Client: My target is an HTH TetR-type domain-containing protein: MDPIDKQEAILDAGYHLFGMKGFYETKMSEIAEEAGIAKGTIYLYFKNKEALFTAVTRRDCERFLQSARAILKDSSMNMQDKLIVFARNHLTYYYERRQHTKLFFMTPNNDPELIEYMKRFLQEYMYIVQEMLAEGGLPEPELYAVSYIGILDRHKMDIMVKPNFGAEELENRVKFASNLFINGCGKELASSYFI

My starting minibinder is: SLKEKFEEAYEKGPSIRLDVPELGIEIIVAFAGDYLYIEIKEGEEIDYAPTKFENRENAKLNFELLELLFKYAPIEGVFFAKGFLEAAKAEE

Computed backbone of the complex, before any changes:
Amino acid sequence: MDPIDKQEAILDAGYHLFGMKGFYETKMSEIAEEAGIAKGTIYLYFKNKEALFTAVTRRDCERFLQSARAILKDSSMNMQDKLIVFARNHLTYYYERRQHTKLFFMTPNNDPELIEYMKRFLQEYMYIVQEMLAEGGLPEPELYAVSYIGILDRHKMDIMVKPNFGAEELENRVKFASNLFINGCGKELASSYFI
Amino acid sequence: SLKEKFEEAYEKGPSIRLDVPELGIEIIVAFAGDYLYIEIKEGEEIDYAPTKFENRENAKLNFELLELLFKYAPIEGVFFAKGFLEAAKAEE
């Protein structure tokens, strides 16, 4: 296994174990074992558990952010298509991570660079949603963005906490939430609704 | 007492609050010195924990992250606050 494959295997193992057990309960030796590498070899890639947790978290956040950016930048989609794909991307992210919730809240307290990154990530994510809505010509895209995220977050709550939430229900929620919001926006796209 | 320290930090500020009635959760976070003082009320149970950071700047950065989470991603804010509480208990 070449060094790049080993690095990715370590990050994948870190994602799984940190997500399931949290930062404090996870040992570097457990991550090495799951990655299929010798216990000492992990330190050639990551100097300590904090560095590895930071790398896992940044990779996860950046992958999610890049998928949202790709939706915004896809000129083959109109606003309505982007909103549907965005809703699917948003809810699927939390669906796939519902067994890994501790990754979102078991951050090491002593890495200010990670915390600054996470602050910028949250701001960029909201900006992407606002830009999708602004491209559609909606007045006050900030209010529409907050409203859309609010609708999606209600369904996210069920994804995160309900037992037996499955992939069919996920798709039903994507369609329901996006259609509800898009139909509401139709009235605001008529010029007579300018405030 | 820990409750008294929390109340002093809360009154002197800065502090933030999140109420998620759908989960039966109320969270208050107060920032004082190099600590975040966290109260989580879940149903009838109330948990308190001081989370110590390396320095005031690090505590402030984490407080500001919680402010953003409580505003824009409140479910993540709940999980982050619970994580800080769990971390504080693990360091005891």

Where do they meet?

Consultant: The structures and effects on binding here all come from computer prediction, not measurement. The binder mainly uses helices 2 and 3. On helix 2, Leu61, Leu65, Leu69 and Tyr72 follow a target helix from Pro112 to Met126. On helix 3, Phe79 and Phe80 meet target Phe105, and Glu76 pairs with target Lys156. The binder's Val20, Leu23 and Ile75 gather around target Met157.

Client: Binder Asn62, in helix 2, rests on target Ile115, and Ala73, in a binder loop, grazes target Leu122. Does isoleucine in place of Asn62, with leucine in place of Ala73, improve binding?

Consultant: No, predicted binding gets worse. This mutant has no reliable placement on the target, so its contacts can't explain the loss, and neither edit can be singled out.

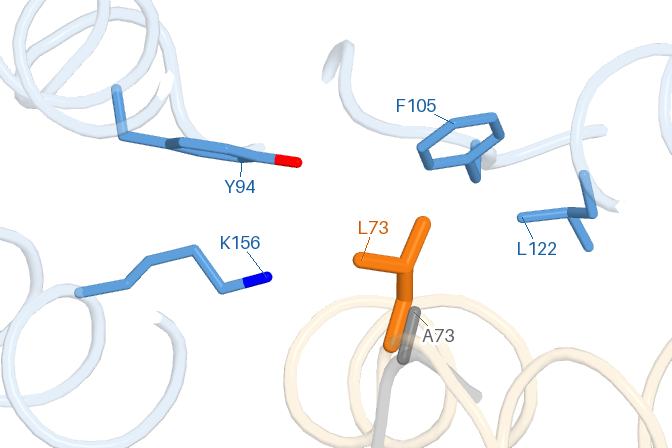
Leucine in place of Ala73, with the old side chain gray, the new one orange, and target Tyr94, Phe105, Leu122 and Lys156 blue. Each close-up shows one of several predicted models, with close polar atoms joined by dashes; the text follows the consensus of the predictions, so the two can differ.

Client: Binder Gly83, in helix 3, brushes target Phe105 and Met106. Does isoleucine in place of Gly83 make the binder stick better?

Consultant: No, it is expected to bind far worse. Its position becomes uncertain, but a branched side chain probably needs room that this close approach doesn't offer.

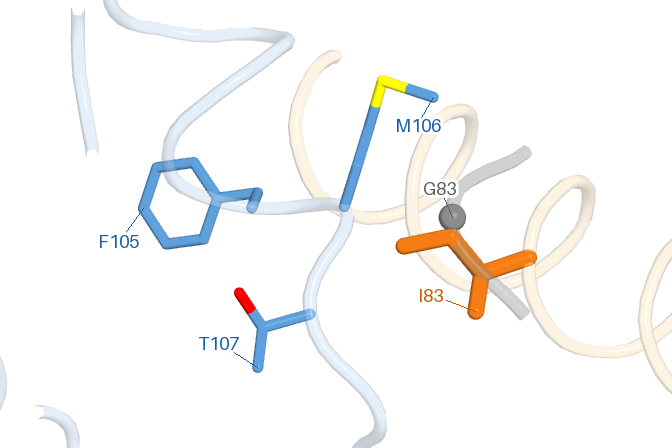
Isoleucine in place of Gly83, with target Phe105, Met106 and Thr107.

Client: Rate proline in place of Phe79, which lies against target Phe105 and Met160: helps, hurts, or neutral?

Consultant: It hurts in the prediction, leaving no dependable binding arrangement. Proline removes the aromatic ring and lacks a backbone amide hydrogen, so both packing and helix 3 may suffer.

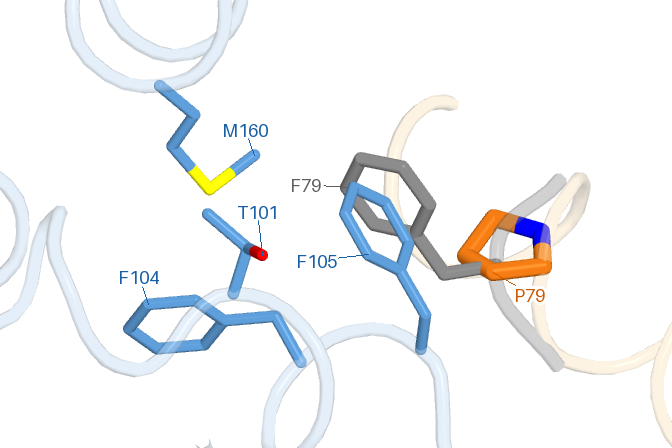
Proline in place of Phe79, with target Thr101, Phe104, Phe105 and Met160.

Client: Binder Leu69 sits against target Leu122. Does proline in place of Leu69 push affinity up or down?

Consultant: Far down, as modelled, and no clear complex emerges. Proline likely distorts helix 2 while giving up a hydrophobic contact.

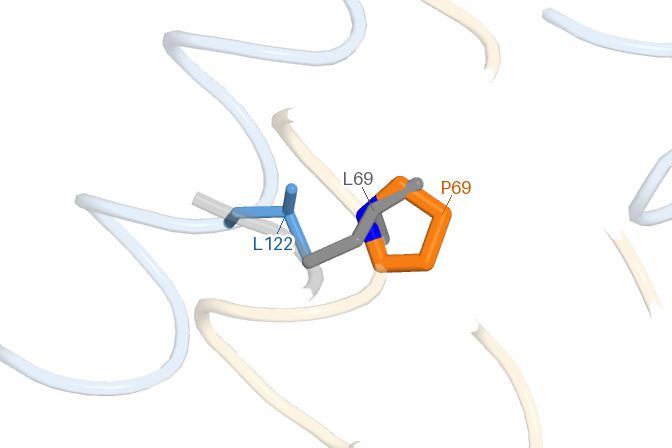
Proline in place of Leu69, overlaid on the earlier design's pose beside target Leu122.

Client: Binder Asn58, in helix 2, just reaches target Asn110, and binder Pro74, in helix 3, skims target Asp153. Does leucine in place of Asn58, with serine in place of Pro74, improve binding?

Consultant: No, computed binding is much worse. There are no trustworthy contacts to interpret, and either edit or both could be responsible.

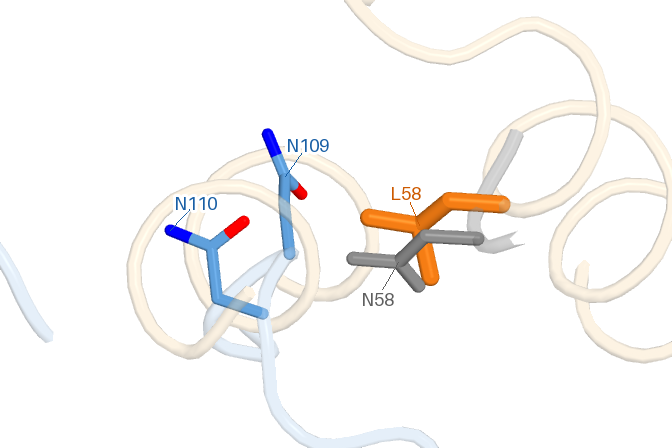
Leucine in place of Asn58, overlaid on the earlier pose with target Asn109 and Asn110.

Client: Binder Tyr72 leans on target Met126. Does lysine in place of Tyr72 give a tighter hold?

Consultant: No, the predicted hold is weaker, and the docking is uncertain. A flexible, charged side chain is probably a poorer partner for methionine than an aromatic ring.

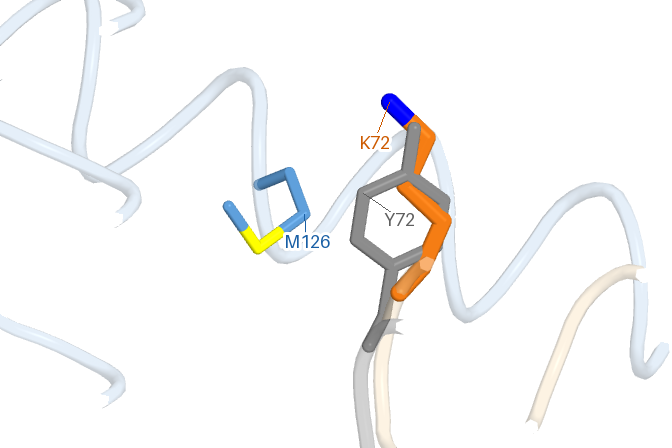
Lysine in place of Tyr72, with target Met126.

Client: How would you rate tyrosine in place of Leu61, which contacts target Pro112 and Glu116?

Consultant: It hurts modelled binding. I can't say where the ring settles, but it may be too bulky for this spot.

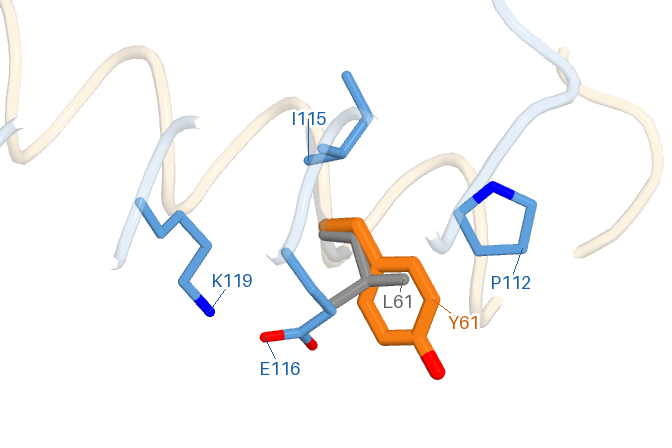
Tyrosine in place of Leu61, overlaid on the earlier pose with target Pro112, Ile115, Glu116 and Lys119.

Client: Take isoleucine in place of that same Leu61, with serine in place of Phe84, a helix 3 residue touching target Asn109. Is affinity up or down?

Consultant: Predicted affinity falls sharply, with no convincing fit. Isoleucine suits helices less well than leucine, and serine gives up a large packing surface, but their effects can't be separated.

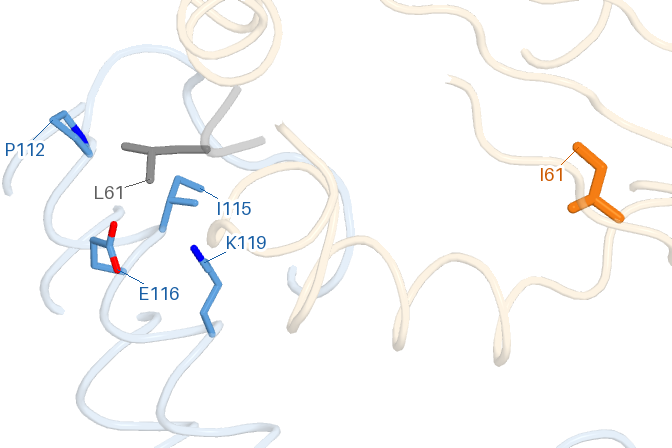
Isoleucine in place of Leu61, overlaid on the earlier pose with target Pro112, Ile115, Glu116 and Lys119.

Client: Glu54, in a binder loop, has only glancing contact with target Asn110. Does lysine in place of Glu54 improve binding?

Consultant: Yes, in the prediction, and this mutant replaces the start as the best design so far. Lys54 makes no lasting target contact, and packing is lost between binder Glu22, Leu61 and Glu76 and target Met157, Glu116 and Tyr94, respectively. The contacts don't explain the gain, though reducing the binder's negative charge might contribute.

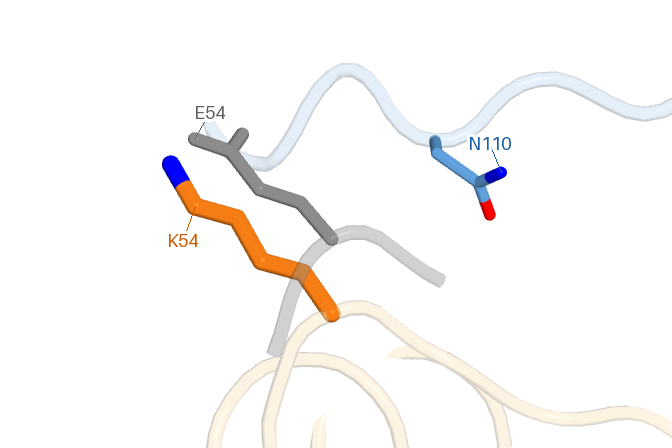
Lysine in place of Glu54, with target Asn110.

Client: With Lys54 kept, binder Phe84 has no stable target contact, and Ala87, also in helix 3, grazes target Pro108. Does glutamate in place of Phe84, with isoleucine in place of Ala87, make it stick better?

Consultant: No, expected binding is far worse, and the placement is unreliable. Both mutants that remove Phe84 fare badly, so its ring may support the binder's fold, but each carries a second edit.

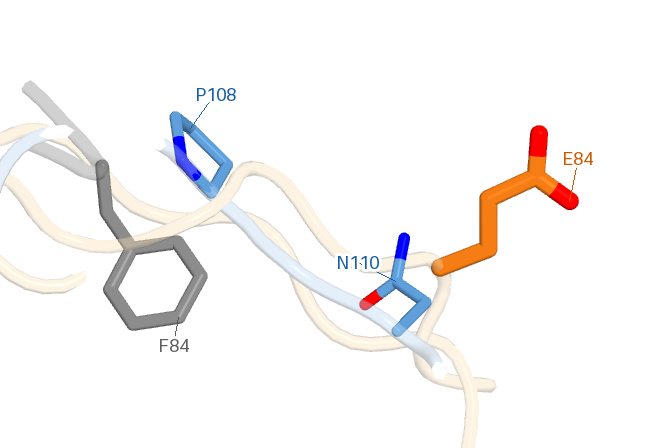
Glutamate in place of Phe84, overlaid on the earlier pose with target Pro108 and Asn110.

Client: Binder Phe79 now nestles among target Lys102, Phe105, Met106 and Met160. Rate tyrosine in place of Phe79.

Consultant: It helps predicted binding and joins Lys54 in the best design so far. Tyr79 touches the same residues, while binder Leu23 loses target Met157. Unlike proline, tyrosine preserves the ring, and its hydroxyl may suit the patch's polar edge, although no new hydrogen bond appears.

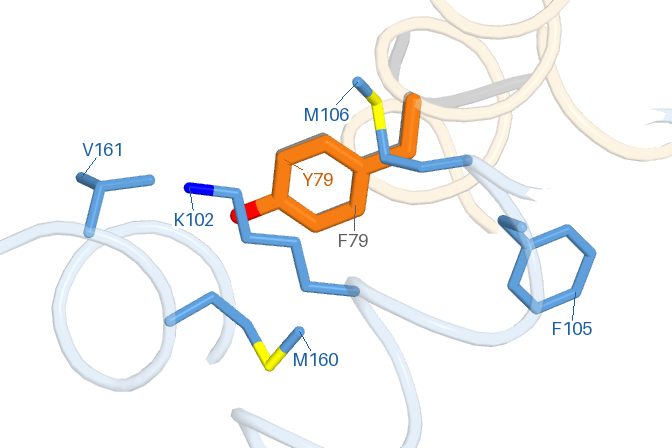
Tyrosine in place of Phe79, with target Lys102, Phe105, Met106, Met160 and Val161.

Client: Binder Pro74 still skims target Asp153, and binder Phe80 rests on target Phe105. Which way does threonine in place of Pro74, with methionine in place of Phe80, move affinity?

Consultant: Up, as computed, so both edits are carried forward. Thr74 hydrogen-bonds to target Asp153 through backbone and side chain, and touches target Met157. Met80 stays against target Phe105. Binder Leu23 regains target Met157, though binder Glu76 comes close to the like-charged target Asp153. Proline can't donate those hydrogen bonds, so they are a plausible reason, but neither edit is tested alone.

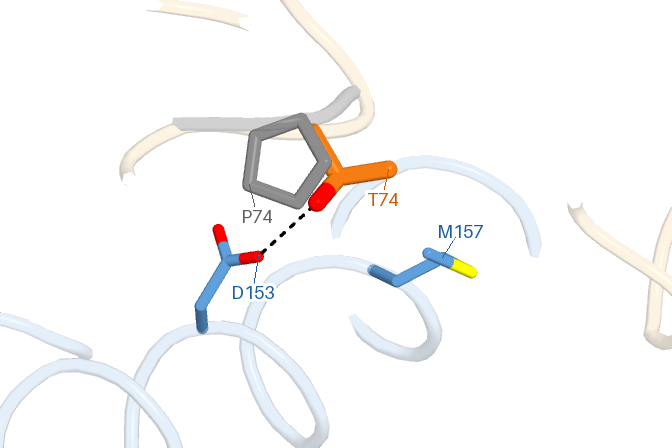
Threonine in place of Pro74, with target Asp153 and Met157.

Client: Binder Glu64, in helix 2, lies along target Lys119 and forms a salt bridge with it. Does tyrosine in place of Glu64 improve binding?

Consultant: No, modelled binding becomes far worse, with no settled arrangement. Losing the charge pair is the likely cause.

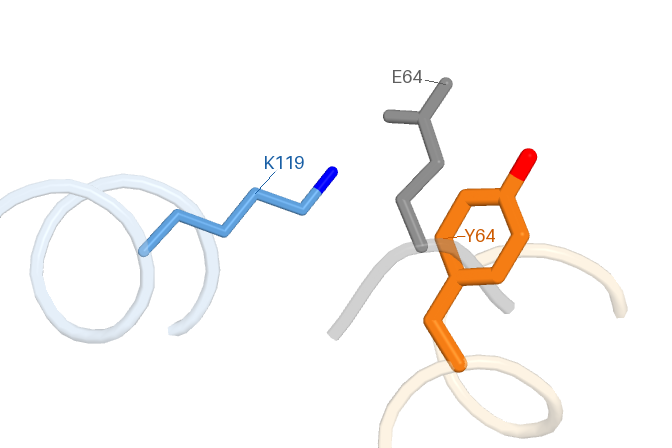
Tyrosine in place of Glu64, with target Lys119.

Client: Binder Ala73 now lightly touches target Asp153 and Lys156, and binder Ala87 sits on target Pro108. Does asparagine in place of Ala73, with phenylalanine in place of Ala87, strengthen the hold?

Consultant: No, predicted binding stays roughly where it is, and neither edit is kept. Asn73 hydrogen-bonds to target Lys156, and Phe87 still meets target Pro108. The new bond may only repay the cost of displacing water, or the edits may offset each other.

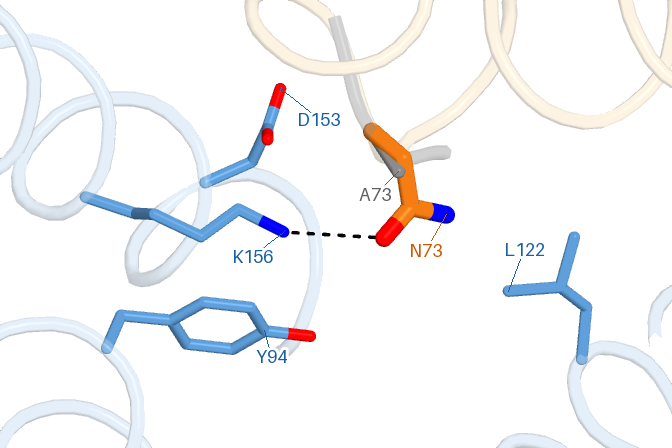
Asparagine in place of Ala73, with target Tyr94, Leu122, Asp153 and Lys156.

Client: Binder Asn58 now hydrogen-bonds to the backbone of target Asn110. Does serine in place of Asn58 help or hurt?

Consultant: It is neutral in the prediction, so Asn58 stays. The shorter serine has no persistent target contact, which suggests that the bond contributes little.

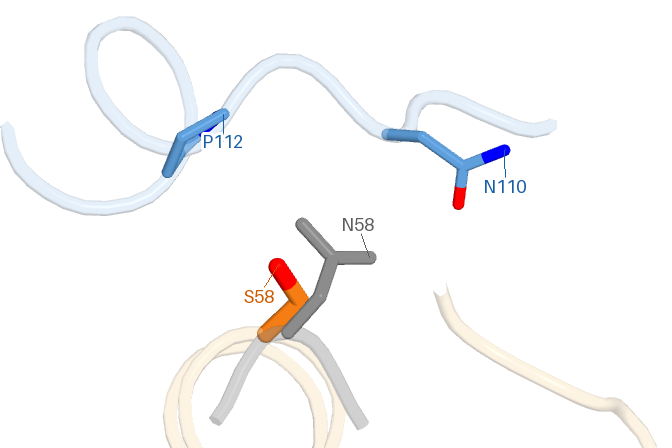
Serine in place of Asn58, with target Asn110 and Pro112.

Client: Which design comes out best overall?

Consultant: The one with Lys54, Thr74, Tyr79 and Met80, which has a confidently modelled interface and is predicted to bind far better than the start: SLKEKFEEAYEKGPSIRLDVPELGIEIIVAFAGDYLYIEIKEGEEIDYAPTKFKNRENAKLNFELLELLFKYATIEGVYMAKGFLEAAKAEE

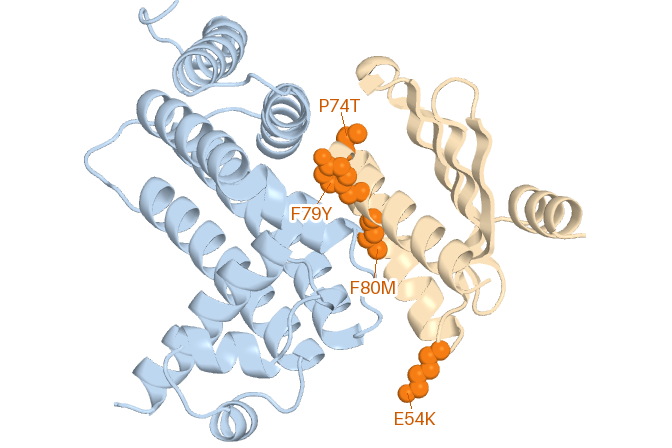
The final complex, with the target pale blue, the binder pale orange, and side chains that differ from the start as orange spheres.

Client: What does this target want from a binder?

Consultant: Along binder helix 2, the predictions favor leucines at 61, 65 and 69, an aromatic ring at 72 against target Met126, and an acid at 64 for target Lys119.

On helix 3, they favor tyrosine at 79 against target Lys102, Phe105 and Met106, with tiny glycine at 83. They also favor a hydrogen-bonding threonine at 74 for target Asp153, taken together with methionine at 80 on target Phe105. At the binder's loop position 54, lysine is preferred to glutamate.

They argue against proline at binder positions 69 and 79, bulk at 61 or 83, lysine at 72, losing the salt bridge at 64 and, less certainly, removing Phe84.